The target surface that this nanobody covers is almost entirely helical, with a hydrophobic patch set between an acidic stretch and a group of polar side chains. It belongs to a signal transduction histidine kinase phosphotransfer (Hpt) domain protein from Pirellulaceae.

Target sequence: MDESQSPSHDWRAQLSGHAGDHKETLIAISDAFLEEVPMLIERIRKAAGSGDSRTLRTAAHTLKSCFRYVASDDDINAAAEVEKKADSPDQITQQQIDHLDQLAQKWCQRVGQLKAETAQSI

Starting nanobody: QLQLVESGGGLVQAGGSLRLSCTASGSAEAMGWFRQGPGKEREFVAVILLYSGRAYYVDSVKGRFTISRDNAKNTLYLQMNSLKSEDTAVYYCAASQERLFGFLYWGKGTRVTVSS

Folding the sequences together gives this model.
């Protein structure tokens, strides 16, 4: 498994850049990330289990977009693969969904830490 | 190339209300409001994620301001109630083509003045 985060990948700078280096904007982006990402994982699980292809595609697409704020290509591609297979949900394995959940937990933890640091500097 | 046009600014007494509007020339994934008060840096006010309708606010406006969108009219609103003198600012509409927000498109702003 490639655990590389790309040596040049600075996820803190990437996320801060989307906020224009403005601390209250960074807190708002972080709040949205922390609320949306766990909800999207739950939607992906339910939609995959029920064969709801439209909800699955939309939730996976949205998760991919959230990951672009922080993640390297590998993590983004994990969400993209679920999106790509949304019309054939029987081809999406429980292991793929569990992997996305693990990635989501990792990124929520990191974003939560950055948010807490940023809030202390106000 | 997305164009944003704000309207609805004006002079209002403290405790009053205003509704700002922003018409977009195309689609976006998130839209929001920023403001710049006299002698201050531009600050975030509110954002709505258009795919879910969920909204996020800076703490100083929570409970007083409401962001909303009319999808059919491609128009973003900011309802501002219980206005305070510190809400005096030029309000900018902004849009992002990402699900969260990194705003690349900006309107020219509409002035809001709250008198004591």
């Amino acid at each position: 498994m490639d655990e590389s985060q790309s040596p040049s990948h600075d996820w803190r700078a990437q996320l801060s850049g989307h906020a224009g280096d403005h601390k209250e904007t960074l807190i708002a982006i972080s709040d949205a990330f922390l609320e949306e990402v766990p909800m999207l994982i739950e939607r992906i699980r339910k939609a995959a289990g029920s064969g709801d292809s439209r909800t699955l595609r939309t939730a996976a697409h949205t998760l991919k977009s959230c990951f672009r704020y922080v993640a390297s290509d590998d993590d983004i591609n994990a969400a993209a693969e679920v999106e790509k297979k949304a019309d054939s949900p029987d081809q999406i394995t429980q292991q793929q969904i569990d992997h996305l959940d693990q990635l989501a937990q990792k990124w929520c933890q990191r974003v939560g830490q950055l948010k807490a640091e940023t809030a202390q500097s106000i | 190339q997305l164009q944003l046009v704000e309207s609805g600014g004006g002079l209002v007494q403290a405790g009053g209300s205003l509704r700002l509007s922003c018409t977009a020339s195309g689609s976006a994934e998130a839209m929001g409001w920023f403001r710049q008060g006299p002698g201050k840096e531009r600050e975030f006010v509110a954002v709505i994620l258009l795919y879910s309708g969920r909204a996020y606010y800076v703490d100083s406006v929570k409970g007083r301001f409401t962001i909303s969108r009319d999808n059919a009219k491609n128009t973003l609103y900011l309802q501002m109630n219980s206005l305070k003198s510190e809400d005096t600012a030029v309000y900018y509409c902004a849009a992002s083509q990402e699900r969260l927000f990194g705003f690349l498109y900006w309107g020219k702003g509409t002035r809001v003045t709250v008198s004591s």

Numbering runs sequentially along each chain and follows no antibody scheme. All structures and effects come from a model that predicts and scores the interface, and none is confirmed by experiment. Each mutant is built on, and compared with, the best design so far, called the reference.

## Mutant 1: Y51N

Q: Binder Tyr51 hydrogen bonds to target Glu36 and packs against target Thr62. What does Y51N do to the starting design?

A: The mutant ranks far worse, and the model cannot place it with confidence. Asparagine can form hydrogen bonds, but it is probably too short to replace the tyrosine's reach and packing. Tyr51 stays.

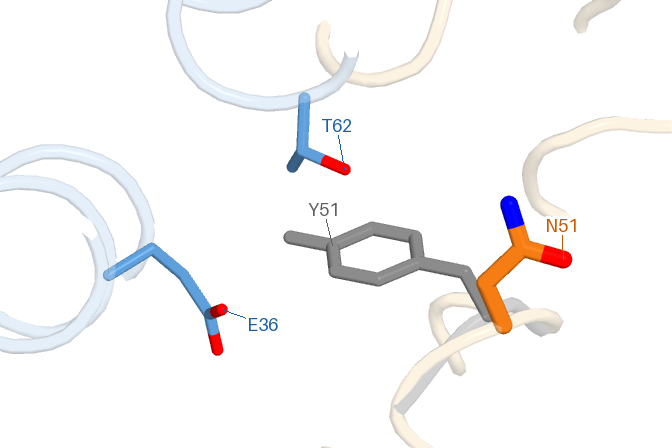
Y51N laid onto the reference pose, with the old side chain in gray, the new one in orange, and target Glu36 and Thr62 in blue. Here and below, any dashes link polar atoms that lie close in one sampled model; the discussion ignores those that don't recur across predictions.

## Mutant 2: L100F

Q: Binder Leu100 rests against target Ala32, Phe33, Cys66 and Tyr69, and its backbone hydrogen bonds to that tyrosine. How does L100F fare?

A: It scores above the reference and takes its place. Phe100 packs against target Ala32, Cys66 and Tyr69, without the Phe33 contact or the backbone bond. The contacts alone do not explain the gain, though a broad ring may fill this hydrophobic patch better.

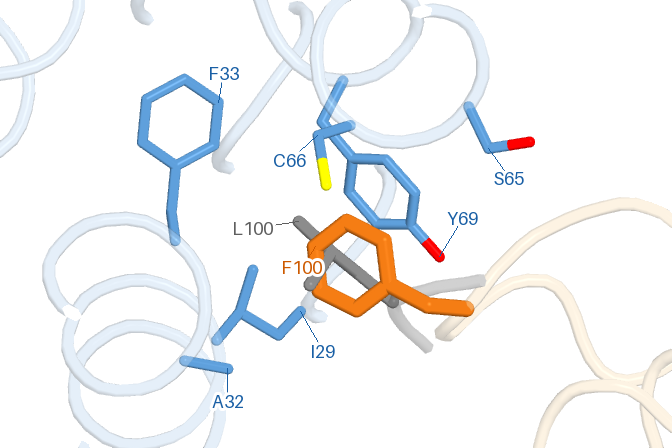
L100F among target Ile29, Ala32, Phe33, Ser65, Cys66 and Tyr69.

## Mutant 3: G102D

Q: Binder Gly102 makes a backbone hydrogen bond to target Tyr69. What happens when G102D adds an acidic side chain?

A: Predicted affinity is about the same, so the edit is not kept. Asp102 makes the same backbone bond, and its side chain appears to add little in this setting.

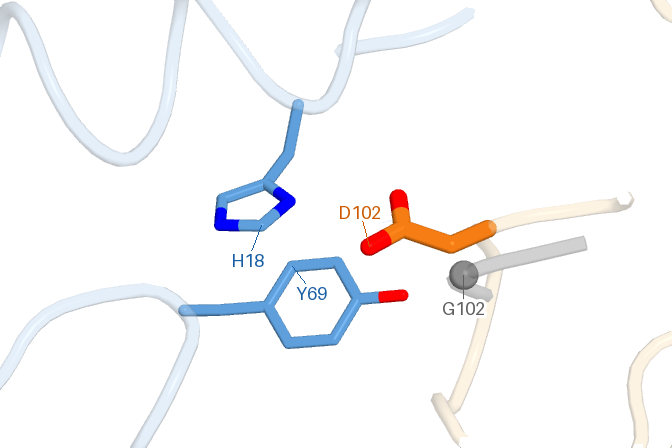
G102D with target His18 and Tyr69.

## Mutant 4: E29L

Q: Binder Glu29 only grazes target His61. What is the effect of making it hydrophobic with E29L?

A: The predicted effect is strongly negative, and Glu29 stays. Leu29 brushes target Thr62, while binder Arg54 stops packing against target Glu35. These small shifts hardly explain so large a drop, although the position may prefer a polar or acidic group.

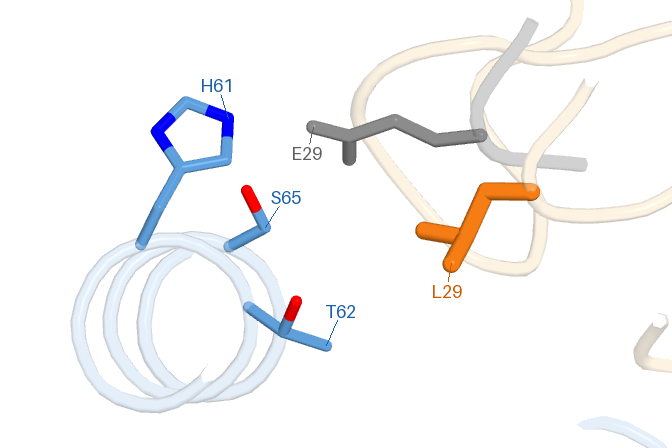
E29L near target His61, Thr62 and Ser65.

## Mutant 5: S52Y

Q: Binder Ser52 makes only faint contact with target Glu36. How does the larger side chain of S52Y compare?

A: This mutant is expected to be a much weaker binder and is set aside. No reliable pose emerges. One possibility is that a bulky ring crowds the neighboring binder residues that engage target Glu36.

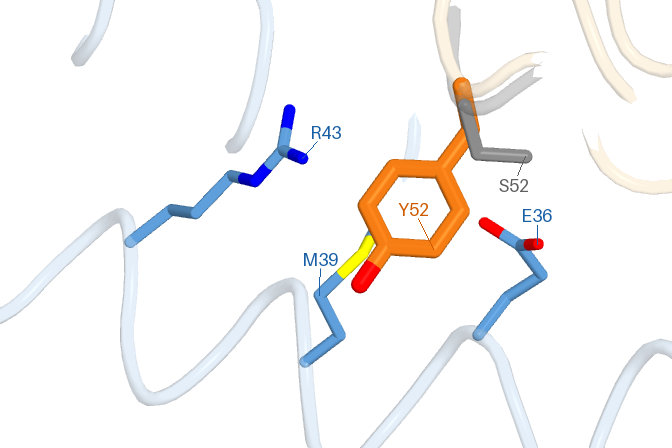
S52Y laid onto the reference pose, with target Glu36, Met39 and Arg43.

## Mutant 6: F100D

Q: Binder Phe100 lies against target Ala32, Cys66 and Tyr69. What follows from F100D?

A: Predicted affinity is far lower, and the placement of the nanobody becomes uncertain. A carboxylate is costly to strip of water, and this largely nonpolar patch probably offers little in return. The reference keeps Phe100.

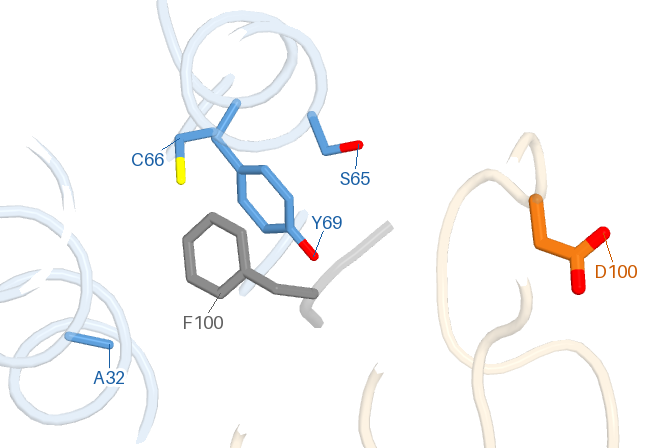
F100D laid onto the reference pose, with target Ala32, Ser65, Cys66 and Tyr69.

## Mutant 7: Y56F

Q: Binder Tyr56 packs against target Asp31 and Ala32 and hydrogen bonds to target Glu35 and Glu36. Where does Y56F, which removes just the hydroxyl, rank?

A: It ranks far worse and has no dependable pose, so Tyr56 stays. Because the ring is preserved, the likely cause is the loss of hydrogen bonding to the target's acidic stretch.

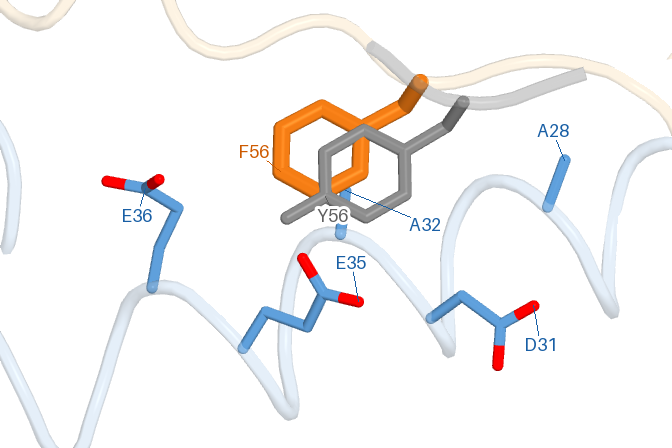
Y56F with target Ala28, Asp31, Ala32, Glu35 and Glu36.

## Mutant 8: E29G

Q: E29G removes the side chain of binder Glu29, which lightly touches target His61. What is the result?

A: The mutant scores far below the reference, cannot be positioned confidently, and is dropped. The faint original contact again explains little. Loss of the charge would fit both edits at this position, and glycine may also loosen the loop.

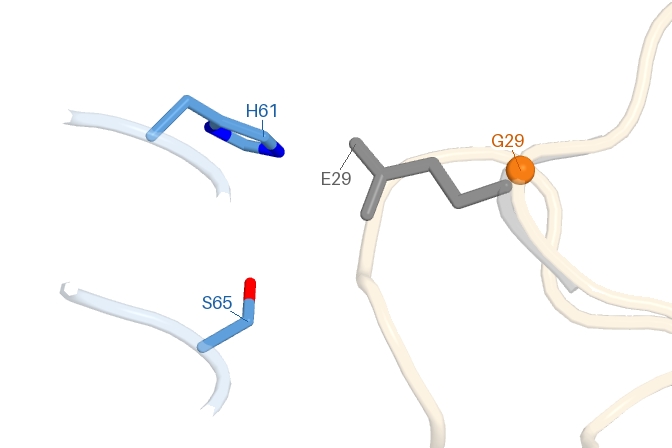
E29G laid onto the reference pose, with target His61 and Ser65.

## Mutant 9: Q97D, R99P and G102D

Q: In the binder, Gln97 has no consistent target contact, Arg99 skims target His18, Ser65 and Tyr69, and Gly102 bonds to that tyrosine through its backbone. What do Q97D, R99P and G102D do together?

A: The mutant ranks far better, and all three edits enter the reference. Asp97 still has no steady partner, but Pro99 packs against target His61, Thr62 and Ser65. Asp102 keeps the backbone bond and adds packing and a further hydrogen bond to target Tyr69.

Elsewhere, binder Glu98 gains a hydrogen bond to target Ser65, binder Phe100 reaches target Ile29, and binder Tyr56 loses its bond to target Glu35. The edited loop may sit better as a whole, but no single edit can take the credit, and G102D alone is neutral.

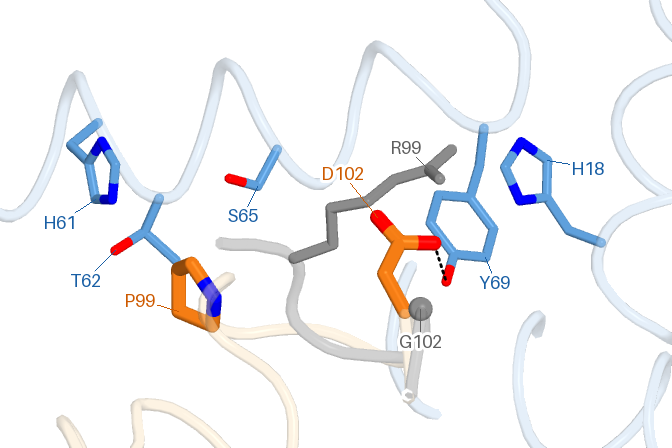
R99P and G102D, with the old binder laid onto the new pose, beside target His18, His61, Thr62, Ser65 and Tyr69.

## Mutant 10: L49H

Q: Binder Leu49 leans on target Glu36. How does the more polar L49H perform beside this acid?

A: Its predicted effect is strongly negative, so Leu49 remains. His49 has no lasting target contact, and binder Tyr51 loses its bond to target Glu36 and its packing against target Leu40 and Thr62. New contacts, including a salt bridge from binder Arg54 to target Glu35, do not compensate. Leucine may help hold the neighboring Tyr51 in place.

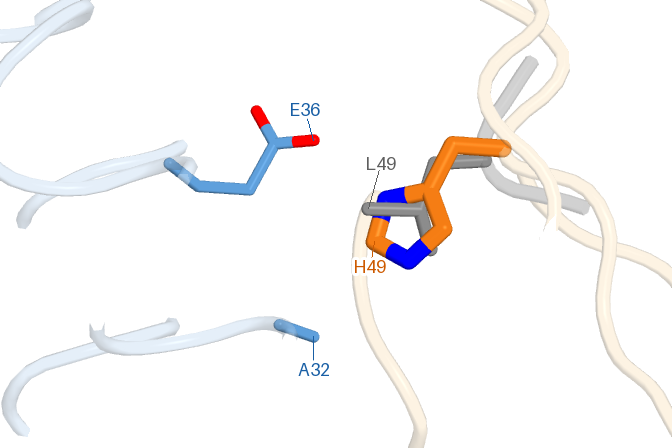
L49H with target Ala32 and Glu36.

## Mutant 11: Y56W

Q: Binder Tyr56 now lies along target Asp31, Ala32, Glu35 and Glu36, hydrogen bonding to the last. What does Y56W change?

A: Predicted affinity is much lower, and the edit is rejected. Trp56 covers the same residues but bonds to target Glu35 instead. Binder Arg54 gains a salt bridge to that glutamate, while binder Lys62 loses one to target Asp31. Together with Y56F, this suggests that a hydroxyl directed at target Glu36 matters more than an aromatic surface alone.

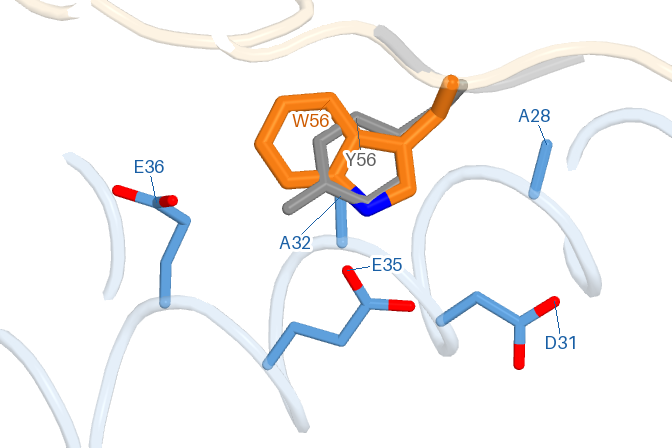
Y56W alongside target Ala28, Asp31, Ala32, Glu35 and Glu36.

## Mutant 12: P99L

Q: Binder Pro99 sits against target His61, Thr62 and Ser65. How does P99L compare?

A: It scores about level with the reference, which keeps Pro99. Leu99 packs against target Ser65, Arg68 and Tyr69. Binder Phe100 trades target Ile29 and Ala32 for Thr62 and a backbone bond to Tyr69. The gains and losses seem to balance, so proline's rigidity is apparently not essential.

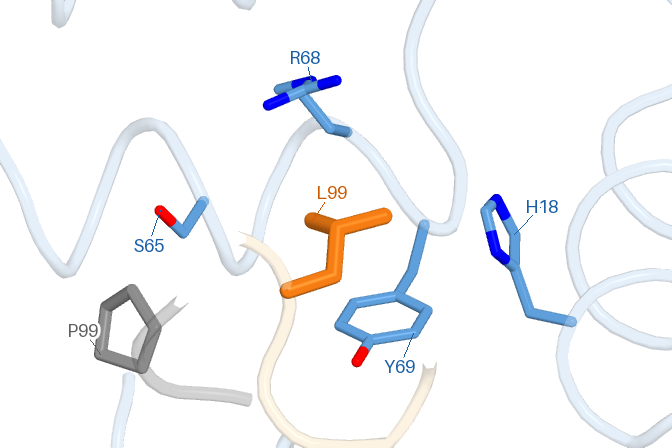
P99L, with the old binder laid onto the new pose, near target His18, Ser65, Arg68 and Tyr69.

## Mutant 13: F101V

Q: Binder Phe101 contacts target Ile29, Ala32 and Tyr69, and its backbone bonds to that tyrosine. What comes of F101V?

A: The mutant is expected to be a weaker binder and is not carried forward. Val101 keeps both interactions with target Tyr69 but misses Ile29 and Ala32, and binder Phe100 loses target Ile29 and Phe33. Valine is probably too small to span the patch.

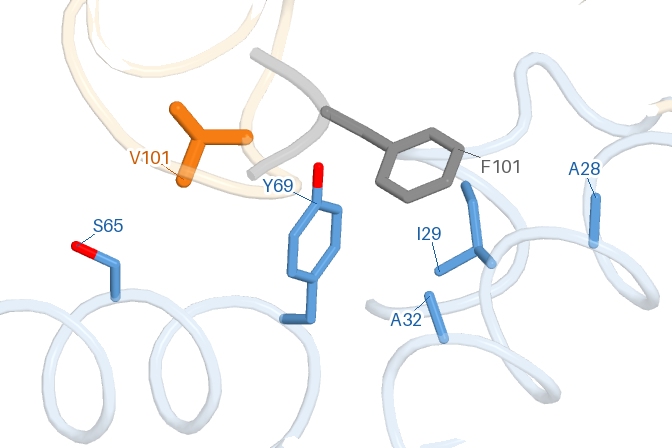
F101V with target Ala28, Ile29, Ala32, Ser65 and Tyr69.

## Mutant 14: F101L

Q: Leucine reaches farther than valine. With binder Phe101 still against target Ile29, Ala32 and Tyr69, how does F101L rank?

A: It ranks worse, and Phe101 stays. Leu101 retains the backbone bond and the packing against target Ile29 and Tyr69, but not Ala32. Binder Phe100 also loses target Ile29, and binder Glu29 loses a hydrogen bond to target His61. The ring's size and shape seem to matter beyond hydrophobicity.

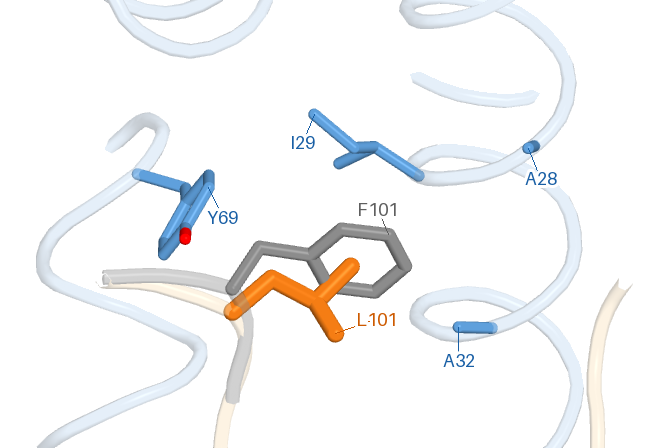
F101L beside target Ala28, Ile29, Ala32 and Tyr69.

## Mutant 15: D102W

Q: Binder Asp102 packs against target Tyr69 and hydrogen bonds to it through both backbone and side chain. What does D102W do?

A: Predicted affinity is higher, making this the new reference. Trp102 packs against target His18, Arg68 and Tyr69 and hydrogen bonds to the backbone and side chain of target Ser65. The indole likely suits this partly polar surface by pairing a broad face with a hydrogen bond donor.

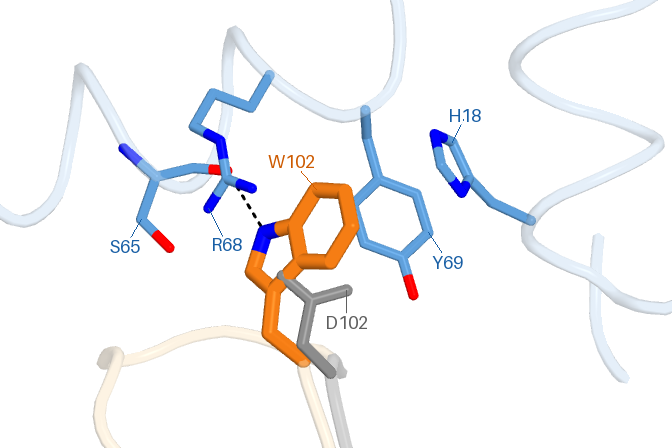
D102W among target His18, Ser65, Arg68 and Tyr69.

## Mutant 16: Y51Q, P99T and W102F

Q: Binder Tyr51 bonds to target Glu36 and also touches Leu40, Thr58 and Thr62. Binder Pro99 meets target His61, Thr62 and Ser65, and binder Trp102 engages target His18, Ser65, Arg68 and Tyr69. What is the combined effect of Y51Q, P99T and W102F?

A: The mutant scores far below the reference, and none of the edits is kept. Gln51 touches target Thr58 and bonds to Thr62 rather than Glu36, while Thr99 packs against target Ser65 and Arg68. Phe102 meets target His18 and makes a backbone bond to Tyr69, but has no bond to Ser65. The lost hydrogen bonds may contribute, though the edits cannot be judged separately.

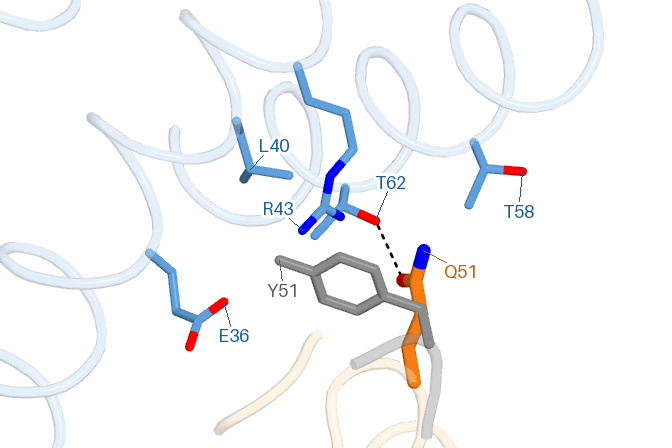
Y51Q with target Glu36, Leu40, Arg43, Thr58 and Thr62.

## Mutant 17: F101D

Q: F101D places a charge where binder Phe101 meets target Ile29, Ala32 and Tyr69. How does the design respond?

A: The predicted effect is strongly negative, leaving the reference unchanged. Asp101 merely grazes target Ser65 and Tyr69, and binder Glu98 and Trp102 each lose a hydrogen bond to that serine. A short, charged group probably gives up the hydrophobic packing and unsettles the surrounding loop.

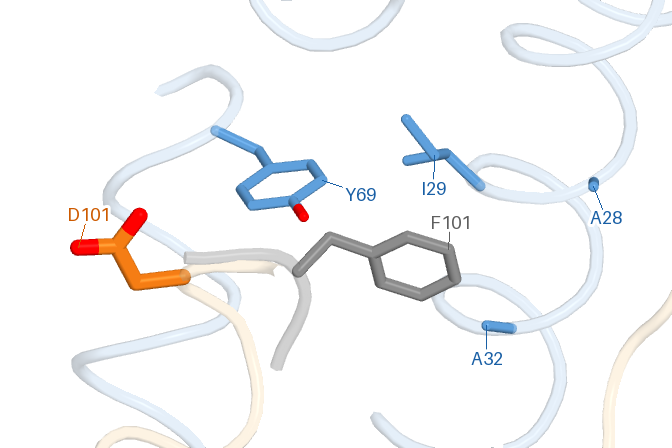
F101D near target Ala28, Ile29, Ala32 and Tyr69.

## Mutant 18: W102L

Q: Binder Trp102 covers target His18, Arg68 and Tyr69 and bonds to Ser65. How does the aliphatic W102L fare?

A: It is expected to be a much weaker binder, so Trp102 stays. Leu102 makes only a backbone bond to target Tyr69, and binder Phe100 loses target Ile29. Hydrophobicity alone apparently cannot replace the indole's reach and hydrogen bonding.

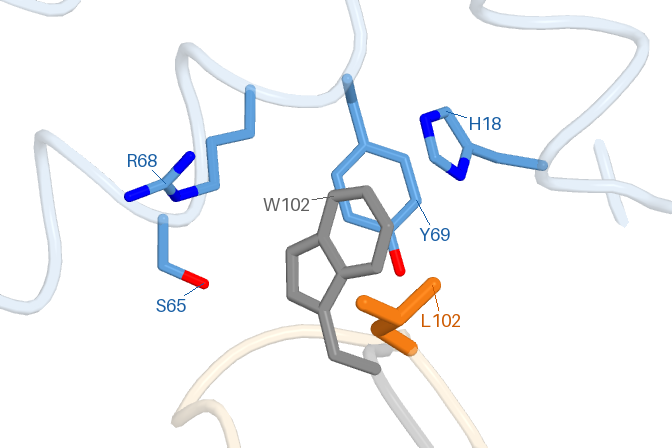
W102L with target His18, Ser65, Arg68 and Tyr69.

## Mutant 19: W102K

Q: W102K puts a long, positive side chain where binder Trp102 meets target His18, Ser65, Arg68 and Tyr69. Where does it rank?

A: It ranks worse and is not adopted. Like leucine, Lys102 makes just the backbone bond to target Tyr69, and binder Phe100 again loses target Ile29. The missing indole is the likely cause, but the contacts do not show why lysine costs less than leucine.

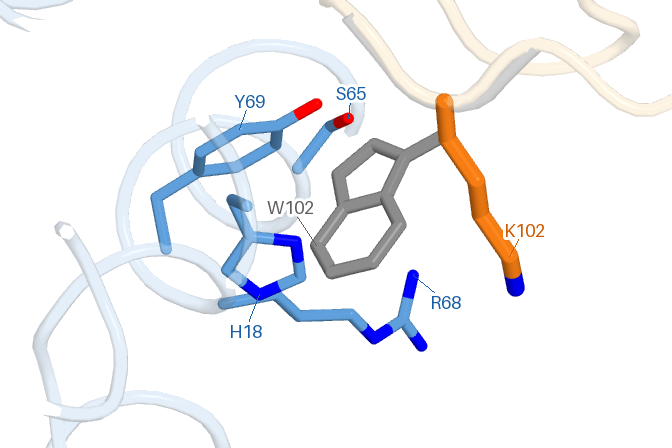
W102K beside target His18, Ser65, Arg68 and Tyr69.

## What this target wants

The best design overall is mutant 15, which differs from the start by Q97D, R99P, L100F and G102W. It ranks far better than the starting nanobody, and its interface is predicted with confidence.

Final sequence: QLQLVESGGGLVQAGGSLRLSCTASGSAEAMGWFRQGPGKEREFVAVILLYSGRAYYVDSVKGRFTISRDNAKNTLYLQMNSLKSEDTAVYYCAASDEPFFWFLYWGKGTRVTVSS

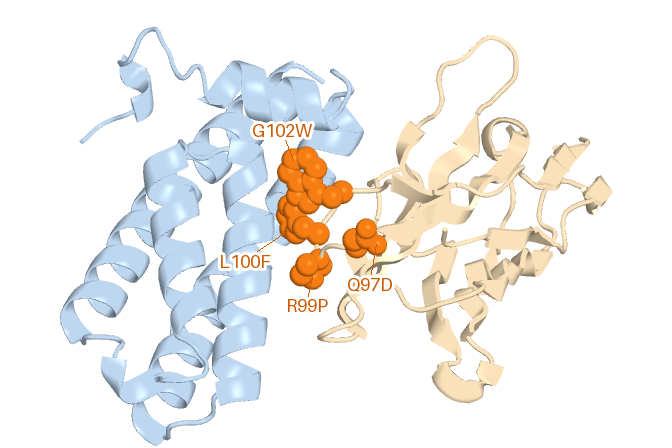
The whole final complex, with the target in pale blue, the binder in pale orange, and side chains that differ from the start as orange spheres.

The predictions favor an aromatic run at binder positions 100 to 102. Phe100 and Phe101 together cover the patch formed by target Ile29, Ala32, Phe33, Cys66 and Tyr69. Binder Trp102 extends that cover to target His18 and Arg68 while bonding to Ser65. Nearby, binder Glu98 pairs with target Ser65 and Arg68, and position 99 accepts either proline or leucine.

On the acidic stretch, the predictions favor tyrosines at binder positions 51 and 56, both hydrogen bonding to target Glu36, with leucine at 49 and a small serine at 52. They also favor keeping binder Glu29, which bonds to target His61 in the final model.

The changes predicted to be worth avoiding in the binder are aspartate at 100 or 101, smaller aliphatic side chains at 101, leucine or lysine in place of Trp102, a bulky ring at 52, and any edit that takes either tyrosine hydroxyl away from target Glu36.